The target is a hemerythrin-like domain-containing protein from Selenomonadaceae.

Target sequence: MKYEFTDDYLTGIPSVDAQHKKLFDLTNECYELVMECTDDDKYDKIVAILDELANYAGTHFAHEEAYGESVKDPHRFSHRALHLRFMKKVAEVDLEAVDENQQEYLLSILDFLAHWLYEHIKGRDCKLPHAH

Starting nanobody, numbered sequentially along the chain: EVQLVESGGGLVQPGGSLTLSCAASGSSISGEIMAWYRQAPGKKRELVAGILSVGIILYMDSVKGRFTISRDNAKNSVYLQMNSLRAEDTAVYYCAAIVKRGPGSFLHRSYWGQGTLVTVSS

Computed backbone of the complex, before any changes:
């Protein structure tokens, strides 16, 4: 497992932390596909990762935004903006381009996920106010 | 638009070393994903090493401990130091820049060099 869900990534909010763990699992799946998978054609696995990412992102962001509103997080609007940009990028994926550029898409997805885990989860989500 | 030019390939004996260089022009490669790929005759192009935008470095298993990828932003260049070369390392080596279409995006455009031939033979 390349990406470990250490204490540095904990927000202290159990429901958010459980959802972040799932994103770490997806990132490790992507890493293994880039570095360890020997299949000549990885298209179906890439599409599965993108589908999981889209489904996870929709559910996770809605949950975080609802929590931030309930505790009046002063950064809740900037968090929503980041989430909306994330969802737009996922929706813009051209699956034909993925099939034609599988390795490059895997690298780009892994880079995005690694950046998101560090910059967004540790940098912003760990600063969500605790309830009451 | 990025243009990439590889150099440093050549003929080397097993156990030898080579340093491949990739000079970028047109745009800075600082903060972009850079990678070295290789393609042996009759085989698919494969990822050898990469540097992610966050600085994480990747190597295929067969080259770990023997190859080192590095980036020099001041020279707008990427390098692949290849040590303990083996016959199976014989391939055309390509430098690639995977340039994201916007901040925090995995949508991208790829730019490729012309390739440099590495032949490992006694």
């Amino acid at each position: 497992m390349k990406y470990e869900f250490t204490d540095d990534y904990l927000t202290g909010i159990p429901s958010v932390d459980a959802q972040h763990k799932k994103l770490f699992d997806l990132t490790n799946e992507c890493y293994e596909l880039v570095m360890e998978c020997t299949d000549d054609d990885k298209y179906d696995k890439i599409v599965a990762i993108l589908d999981e990412l889209a489904n996870y992102a929709g559910t996770h962001f809605a949950h975080e935004e609802a929590y931030g509103e309930s505790v009046k997080d002063p950064h809740r609007f900037s968090h929503r903006a980041l989430h909306l940009r994330f969802m737009k990028k996922v929706a813009e994926v051209d699956l034909e381009a993925v099939d034609e550029n599988q390795q490059e898409y895997l690298l780009s997805i892994l880079d995005f996920l690694a950046h998101w885990l560090y910059e967004h989860i540790k940098g912003r989500d760990c600063k969500l106010p605790h309830a009451h | 638009e990025v243009q990439l030019v590889e150099s440093g390939g050549g003929l080397v004996q097993p156990g030898g070393s080579l340093t491949l260089s990739c000079a970028a022009s047109g745009s800075s490669i600082s903060g972009e994903i850079m990678a070295w790929y290789r393609q042996a005759p009759g085989k698919k192009r494969e990822l050898v090493a990469g540097i992610l935008s966050v600085g994480i470095i990747l190597y295929m298993d067969s080259v770990k401990g023997r190859f080192t990828i590095s980036r020099d932003n001041a020279k707008n260049s990427v390098y692949l130091q290849m040590n303990s070369l083996r016959a199976e390392d014989t391939a055309v080596y390509y430098c690639a820049a995977i340039v994201k279409r916007g901040p925090g995006s995995f949508l991208h455009r790829s730019y490729w060099g012309q390739g440099t031939l590495v032949t490992v033979s006694s």

All structures and outcomes here are computed predictions, and none has been checked by experiment.

## Variant 1: A35F+S53K+F106L

In the starting binder, A35 in CDR1 grazes target L107, and S53 in CDR2 hydrogen-bonds to target D111 through both backbone and side chain. F106 in CDR3 sits in a largely hydrophobic pocket that includes target V90, V93, I109 and F112.

The variant ranks worse than the start, which remains the parent sequence. It cannot be placed reliably on the target, so its new contacts are unknown. Losing the serine's hydrogen bond is one possible cost, but any of the three mutations could be responsible.

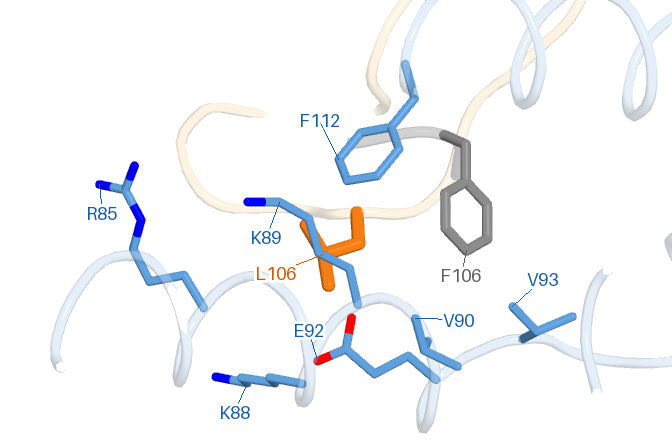
F106L overlaid on the parent's pose, with the old side chain gray, the new one orange, and target residues including K89, V90, V93 and F112 blue. Dashes in these pictures mark polar contacts in a single prediction; the description keeps to bonds found in a majority of the models.

## Variant 2: V54W+I56V+I98H

In CDR2, V54 rests against target H115 and I56 against target Y3. I98 in CDR3 contacts target E104 and L107.

Predicted binding is weaker, and no dependable pose emerges. Tryptophan adds considerable bulk, valine shortens a contacting side chain, and histidine puts a polar ring beside a target leucine. Each could hurt, and this variant does not separate them.

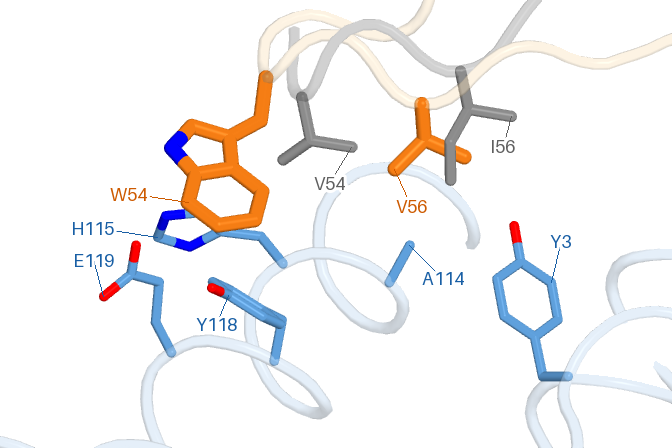
V54W+I56V with target Y3, A114, H115, Y118 and E119.

## Variant 3: I56Y+I98F+G104K

Aromatic rings replace the binder isoleucines that touch target Y3 (I56) and target E104 and L107 (I98). G104 in CDR3, whose backbone hydrogen-bonds to target K89, becomes lysine.

This combination is inferior by the score, and its placement is uncertain. The rings may be too large for their sites, or the new lysine may be repelled by target K89.

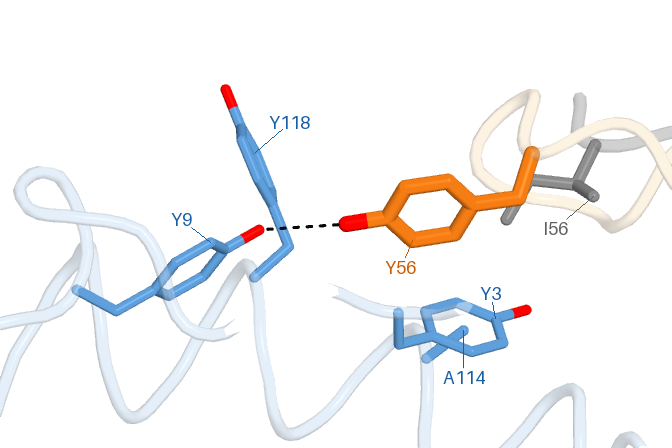
I56Y with target Y3, Y9, A114 and Y118.

## Variant 4: I57T+L107N+S110T

Binder I57 in CDR2 has no consistent contact with the target. In CDR3, L107 lies against target E92, and S110 just reaches target E104.

Predicted affinity is far higher, and the variant becomes the parent sequence. N107 hydrogen-bonds to the target backbone at E92 and D94, and also to target Y105. T110 settles against target E104, while T57 only brushes target M1. Asparagine's amide can donate and accept hydrogen bonds, which leucine's side chain cannot. That makes L107N the likeliest contributor, although it is not tested alone.

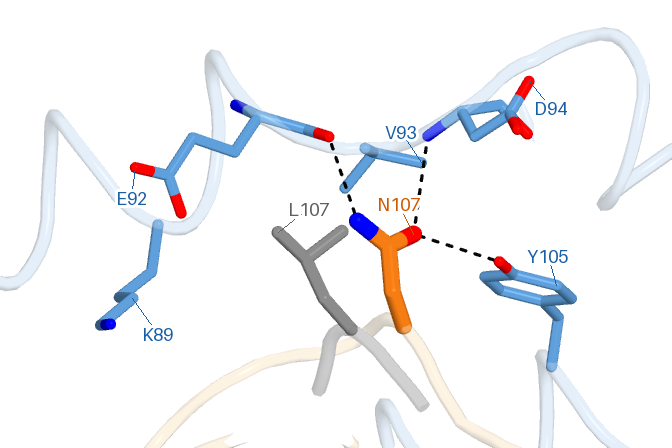
L107N with target K89, E92, V93, D94 and Y105.

## Variant 5: T110P

The binder's newly introduced T110, which contacts target E104, changes to proline.

The variant ranks better, and the mutation is carried forward. P110 touches both N101 and E104 of the target. Other CDR3 contacts shift too: S105 gains contacts with target K89 and V93, while K100 loses its salt bridge to target D111 and P103 its hydrogen bond to target K89. Proline restricts backbone rotation, so it may favor a loop shape that fits better overall.

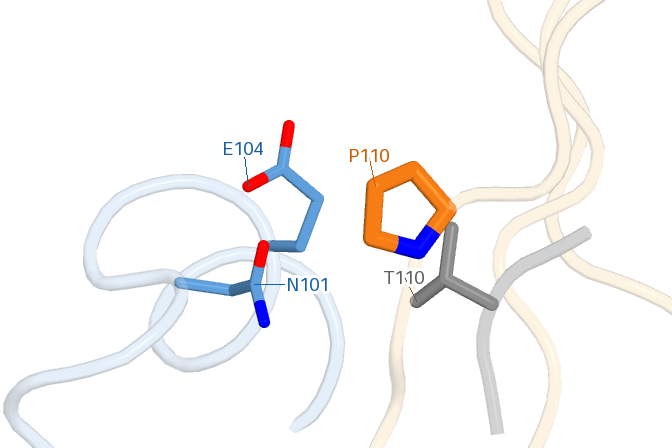
T110P with target N101 and E104.

## Variant 6: L52A+Y59F+F106W

In CDR2, L52 lies against target L110 and D111, and Y59 lightly touches target Y31 and M35. Binder F106 occupies the hydrophobic pocket, with a backbone hydrogen bond to target S108.

Predicted binding is much weaker. W106 stays in the pocket but hydrogen-bonds to the backbone of target K89 instead of to S108, and neighboring binder S105 loses its hold on target K89 and V93. A52 contacts target L107 and D111 but no longer L110, and F59 grazes target T38. The larger ring may displace the loop, and the alanine may leave a gap.

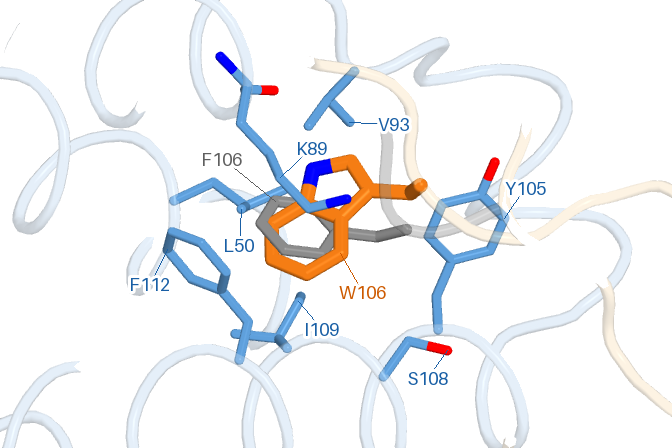
F106W among target L50, K89, V93, Y105, S108, I109 and F112.

## Variant 7: L58G+R101K+G104D

L58 in CDR2 covers a hydrophobic patch formed by target Y31, M35 and L110. In CDR3, R101 makes no lasting contact, and G104 now only skims target E92.

The result ranks worse than the parent sequence. G58 retains just faint contact with the patch, K101 stays unengaged, and D104 brushes target R85 and K89. Binder S105 again loses its contacts with target K89 and V93. Removing the leucine's nonpolar surface is a plausible cause, though replacing the flexible glycine in CDR3 could also matter.

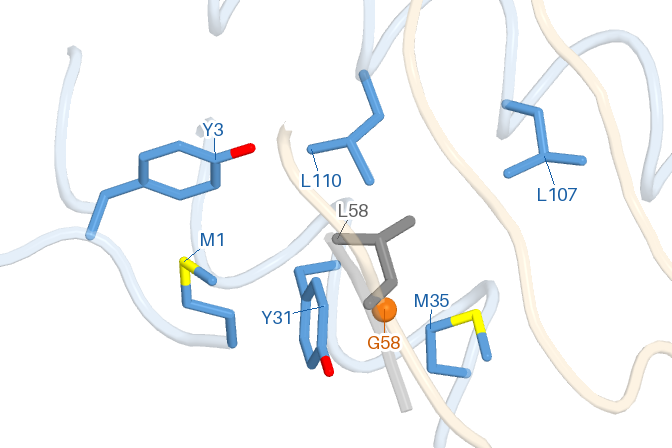
L58G with target M1, Y3, Y31, M35, L107 and L110.

## Variant 8: V54G+F106I

Binder V54 contacts target H115. The ring of binder F106 is surrounded by target L50, K89, V93, Y105, S108, I109 and F112.

This pair is superior by the score, and both mutations enter the parent sequence. I106 nestles among target V90, V93, Y105, I109 and F112 and keeps the backbone hydrogen bond to S108. G54 gives up target H115 and only grazes D111. Elsewhere, binder I33, Y37 and M60 gain contacts with target L107, Q103 and M35, respectively, while binder K44 loses a salt bridge to target D40. The compact, branched isoleucine may let the binder seat itself differently, but this comparison cannot divide the credit.

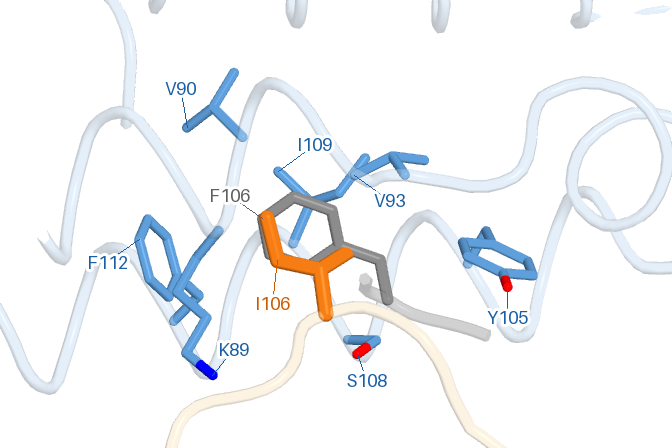
F106I among target K89, V90, V93, Y105, S108, I109 and F112.

## Variant 9: I33R+S53R

I33 in CDR1 rests on the target helix at L107, S108 and D111. Binder S53 hydrogen-bonds to that same aspartate.

Predicted affinity is far lower, and the complex has no reliable arrangement. Arginine near aspartate might seem attractive, but a salt bridge needs room and suitable geometry. These long, charged side chains probably fit poorly where smaller ones lie close against the helix.

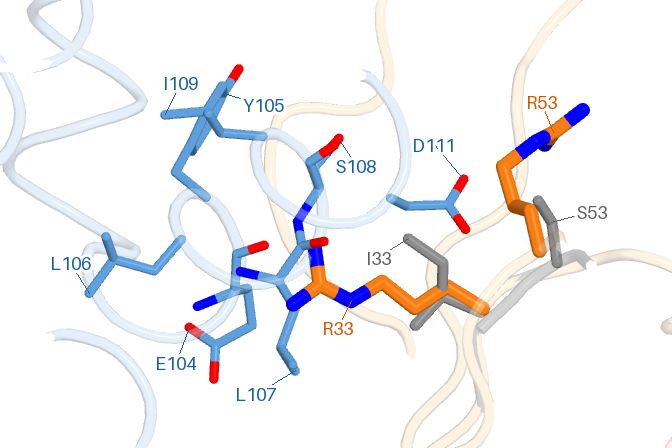
I33R+S53R overlaid on the parent's pose, with target residues including L107, S108 and D111.

## Variant 10: I106F

Binder I106, in the pocket around target V93, I109 and F112, returns to phenylalanine while G54 stays.

The reversal ranks far worse. F106 keeps the backbone hydrogen bond to target S108 but lacks isoleucine's contacts with target V90 and Y105. Binder I33, I56 and M60 also lose their respective contacts with target L107, Y3 and M35. This single mutation shows that the predictions prefer isoleucine in this background, perhaps because the flat ring shifts how the whole binder sits.

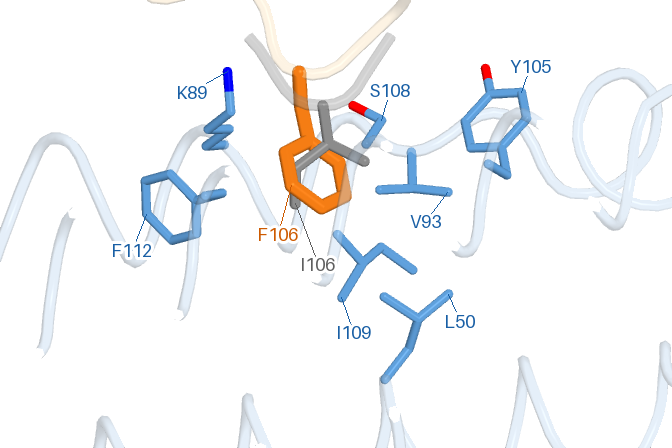
I106F with target L50, K89, V93, Y105, S108, I109 and F112.

## Variant 11: I106F+P110S

Two CDR3 positions return to their starting residues. I106 fills the pocket, whereas P110 by now touches target N101 and E104 only lightly.

By the score, the variant is far inferior to the parent sequence. F106 reaches target L50 and L53 but does not contact Y105, and S110 skims target E104. Binder I56 and M60 again lose their partners. Since I106F alone is enough for a large drop, the share due to P110S is unclear.

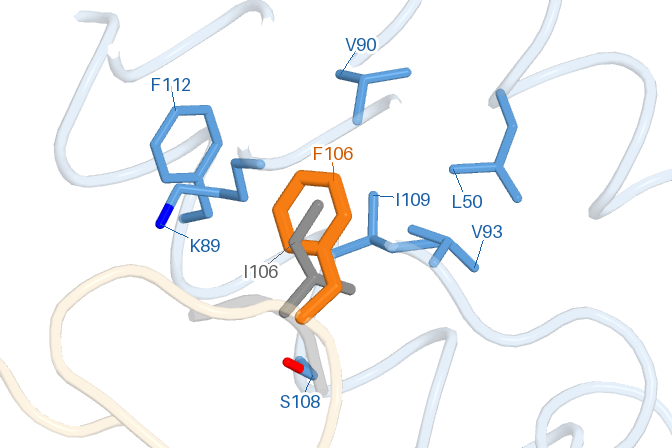
I106F with target L50, K89, V90, V93, S108, I109 and F112.

## Variant 12: I33N+S53K+I56F

Binder I33 and S53 meet the target helix around D111, and binder I56 leans on target Y3.

Predicted binding weakens greatly, leaving no trustworthy pose to inspect. Every variant with a long, positive side chain at binder position 53 has fared worse, which suggests that target D111 is better served there by a small hydrogen-bonding partner. Each also carries other mutations, however, and here the polar N33 or bulky F56 could contribute.

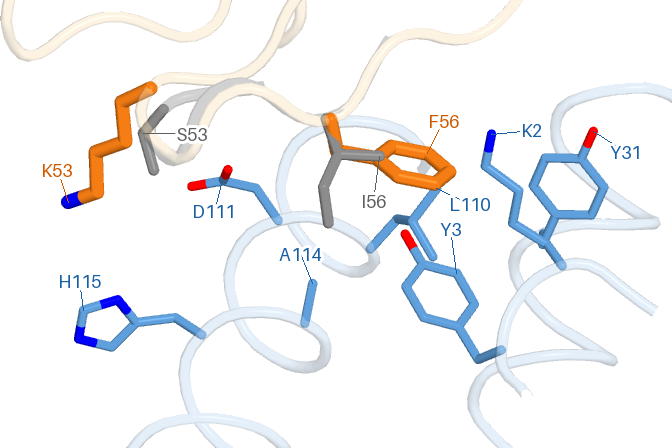
S53K+I56F overlaid on the parent's pose, with target residues including Y3, L110, D111 and H115.

## Variant 13: L58I

Binder L58, now in contact with target Y31 and L110, changes to its isomer isoleucine.

Predicted affinity is essentially unchanged, and the parent sequence keeps leucine. I58 holds on to target Y31 but loses L110. The site appears to tolerate different branching when a similarly sized hydrophobic side chain still meets the tyrosine.

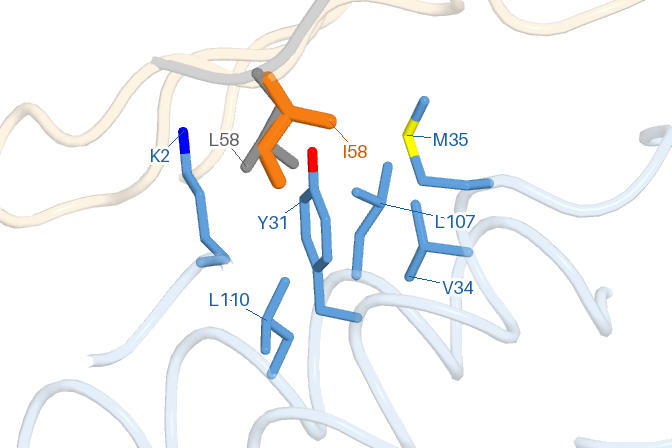
L58I with target K2, Y31, V34, M35, L107 and L110.

## Variant 14: L58T+I98F+I106W

All three original binder residues are aliphatic. L58 touches target Y31 and L110, I98 touches target E104 and L107, and I106 sits in the pocket.

The variant ranks far worse, with a pose too uncertain to assign contacts. Tryptophan at binder position 106 and phenylalanine at 98 have each appeared in an earlier unfavorable combination, so crowding is a reasonable guess. Threonine also offers target Y31 less nonpolar surface.

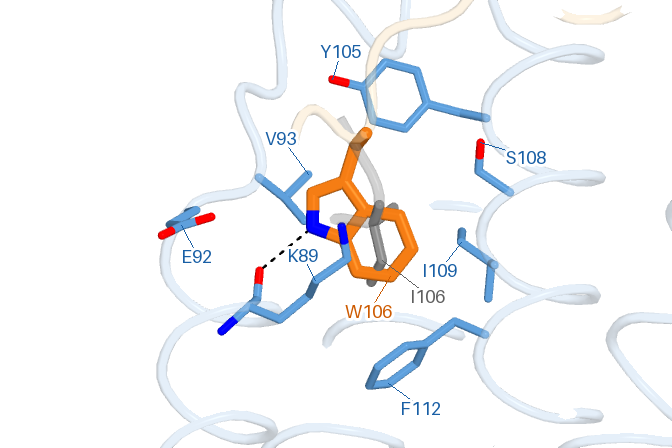
I106W with target K89, E92, V93, Y105, S108, I109 and F112.

## Variant 15: G54K+G104M+I106A

Binder G54 grazes target D111, and binder G104 grazes target K89 and F112. Both glycines gain long side chains, while the pocket residue I106 shrinks to alanine.

Predicted affinity falls far below that of the parent sequence, and the binder's position is unresolved. Alanine would probably leave much of the pocket empty, and the glycines may allow loop shapes that other residues resist.

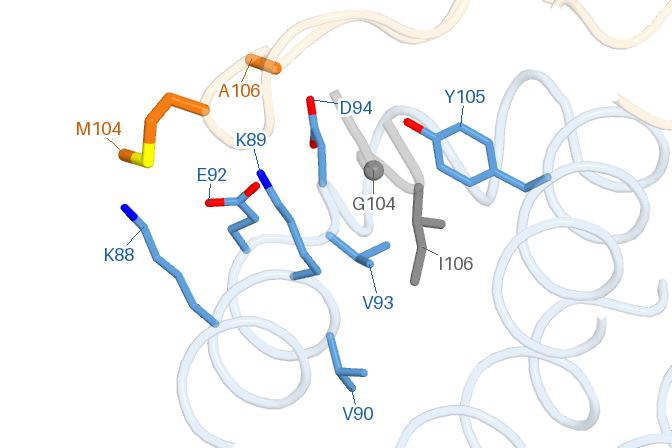
G104M+I106A overlaid on the parent's pose, with target residues including K89, V90, V93 and Y105.

## The resulting design and what the target favors

The best design is variant 8, which ranks far better than the start and has a confidently predicted interface. Relative to the start, it carries V54G+I57T+F106I+L107N+S110P.

Final sequence: EVQLVESGGGLVQPGGSLTLSCAASGSSISGEIMAWYRQAPGKKRELVAGILSGGITLYMDSVKGRFTISRDNAKNSVYLQMNSLRAEDTAVYYCAAIVKRGPGSINHRPYWGQGTLVTVSS

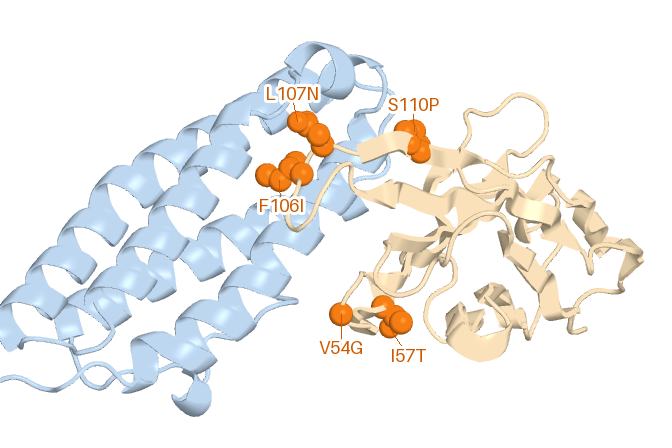
The final complex, with the target pale blue, the binder pale orange, and side chains that differ from the start as orange spheres.

The predictions favor a CDR3 that pairs hydrophobic fit with hydrogen bonding. At binder position 106, isoleucine suits the pocket formed by target V90, V93, Y105, I109 and F112. Beside it, asparagine at 107 bonds to target Y105 and to the backbone of E92 and D94, though its benefit is inferred from a combined change. Proline at binder position 110 outranks threonine in a direct comparison.

A second set of contacts follows the target helix from Q103 to D111. Binder I33, L47, L52 and I98 supply aliphatic surface around target L107 and L110. Target D111 takes hydrogen bonds from binder S53 and a salt bridge from K100, which is present again in the final model, while framework Y37 hydrogen-bonds to target E104. Binder I56, L58 and M60 cover target Y3, Y31 and M35, with leucine and isoleucine about equal at 58.

The clearest substitution to avoid in the final binder is phenylalanine at 106. With less certainty, because they were tried only in combinations, the predictions also disfavor tryptophan, leucine or alanine at 106, long positive side chains at 53, polar or charged ones at 33, rings at 56 or 98, and smaller residues at 52 or 58. Overall, they favor medium-sized aliphatic side chains on the target's nonpolar surfaces and short polar ones where hydrogen-bond partners lie close by.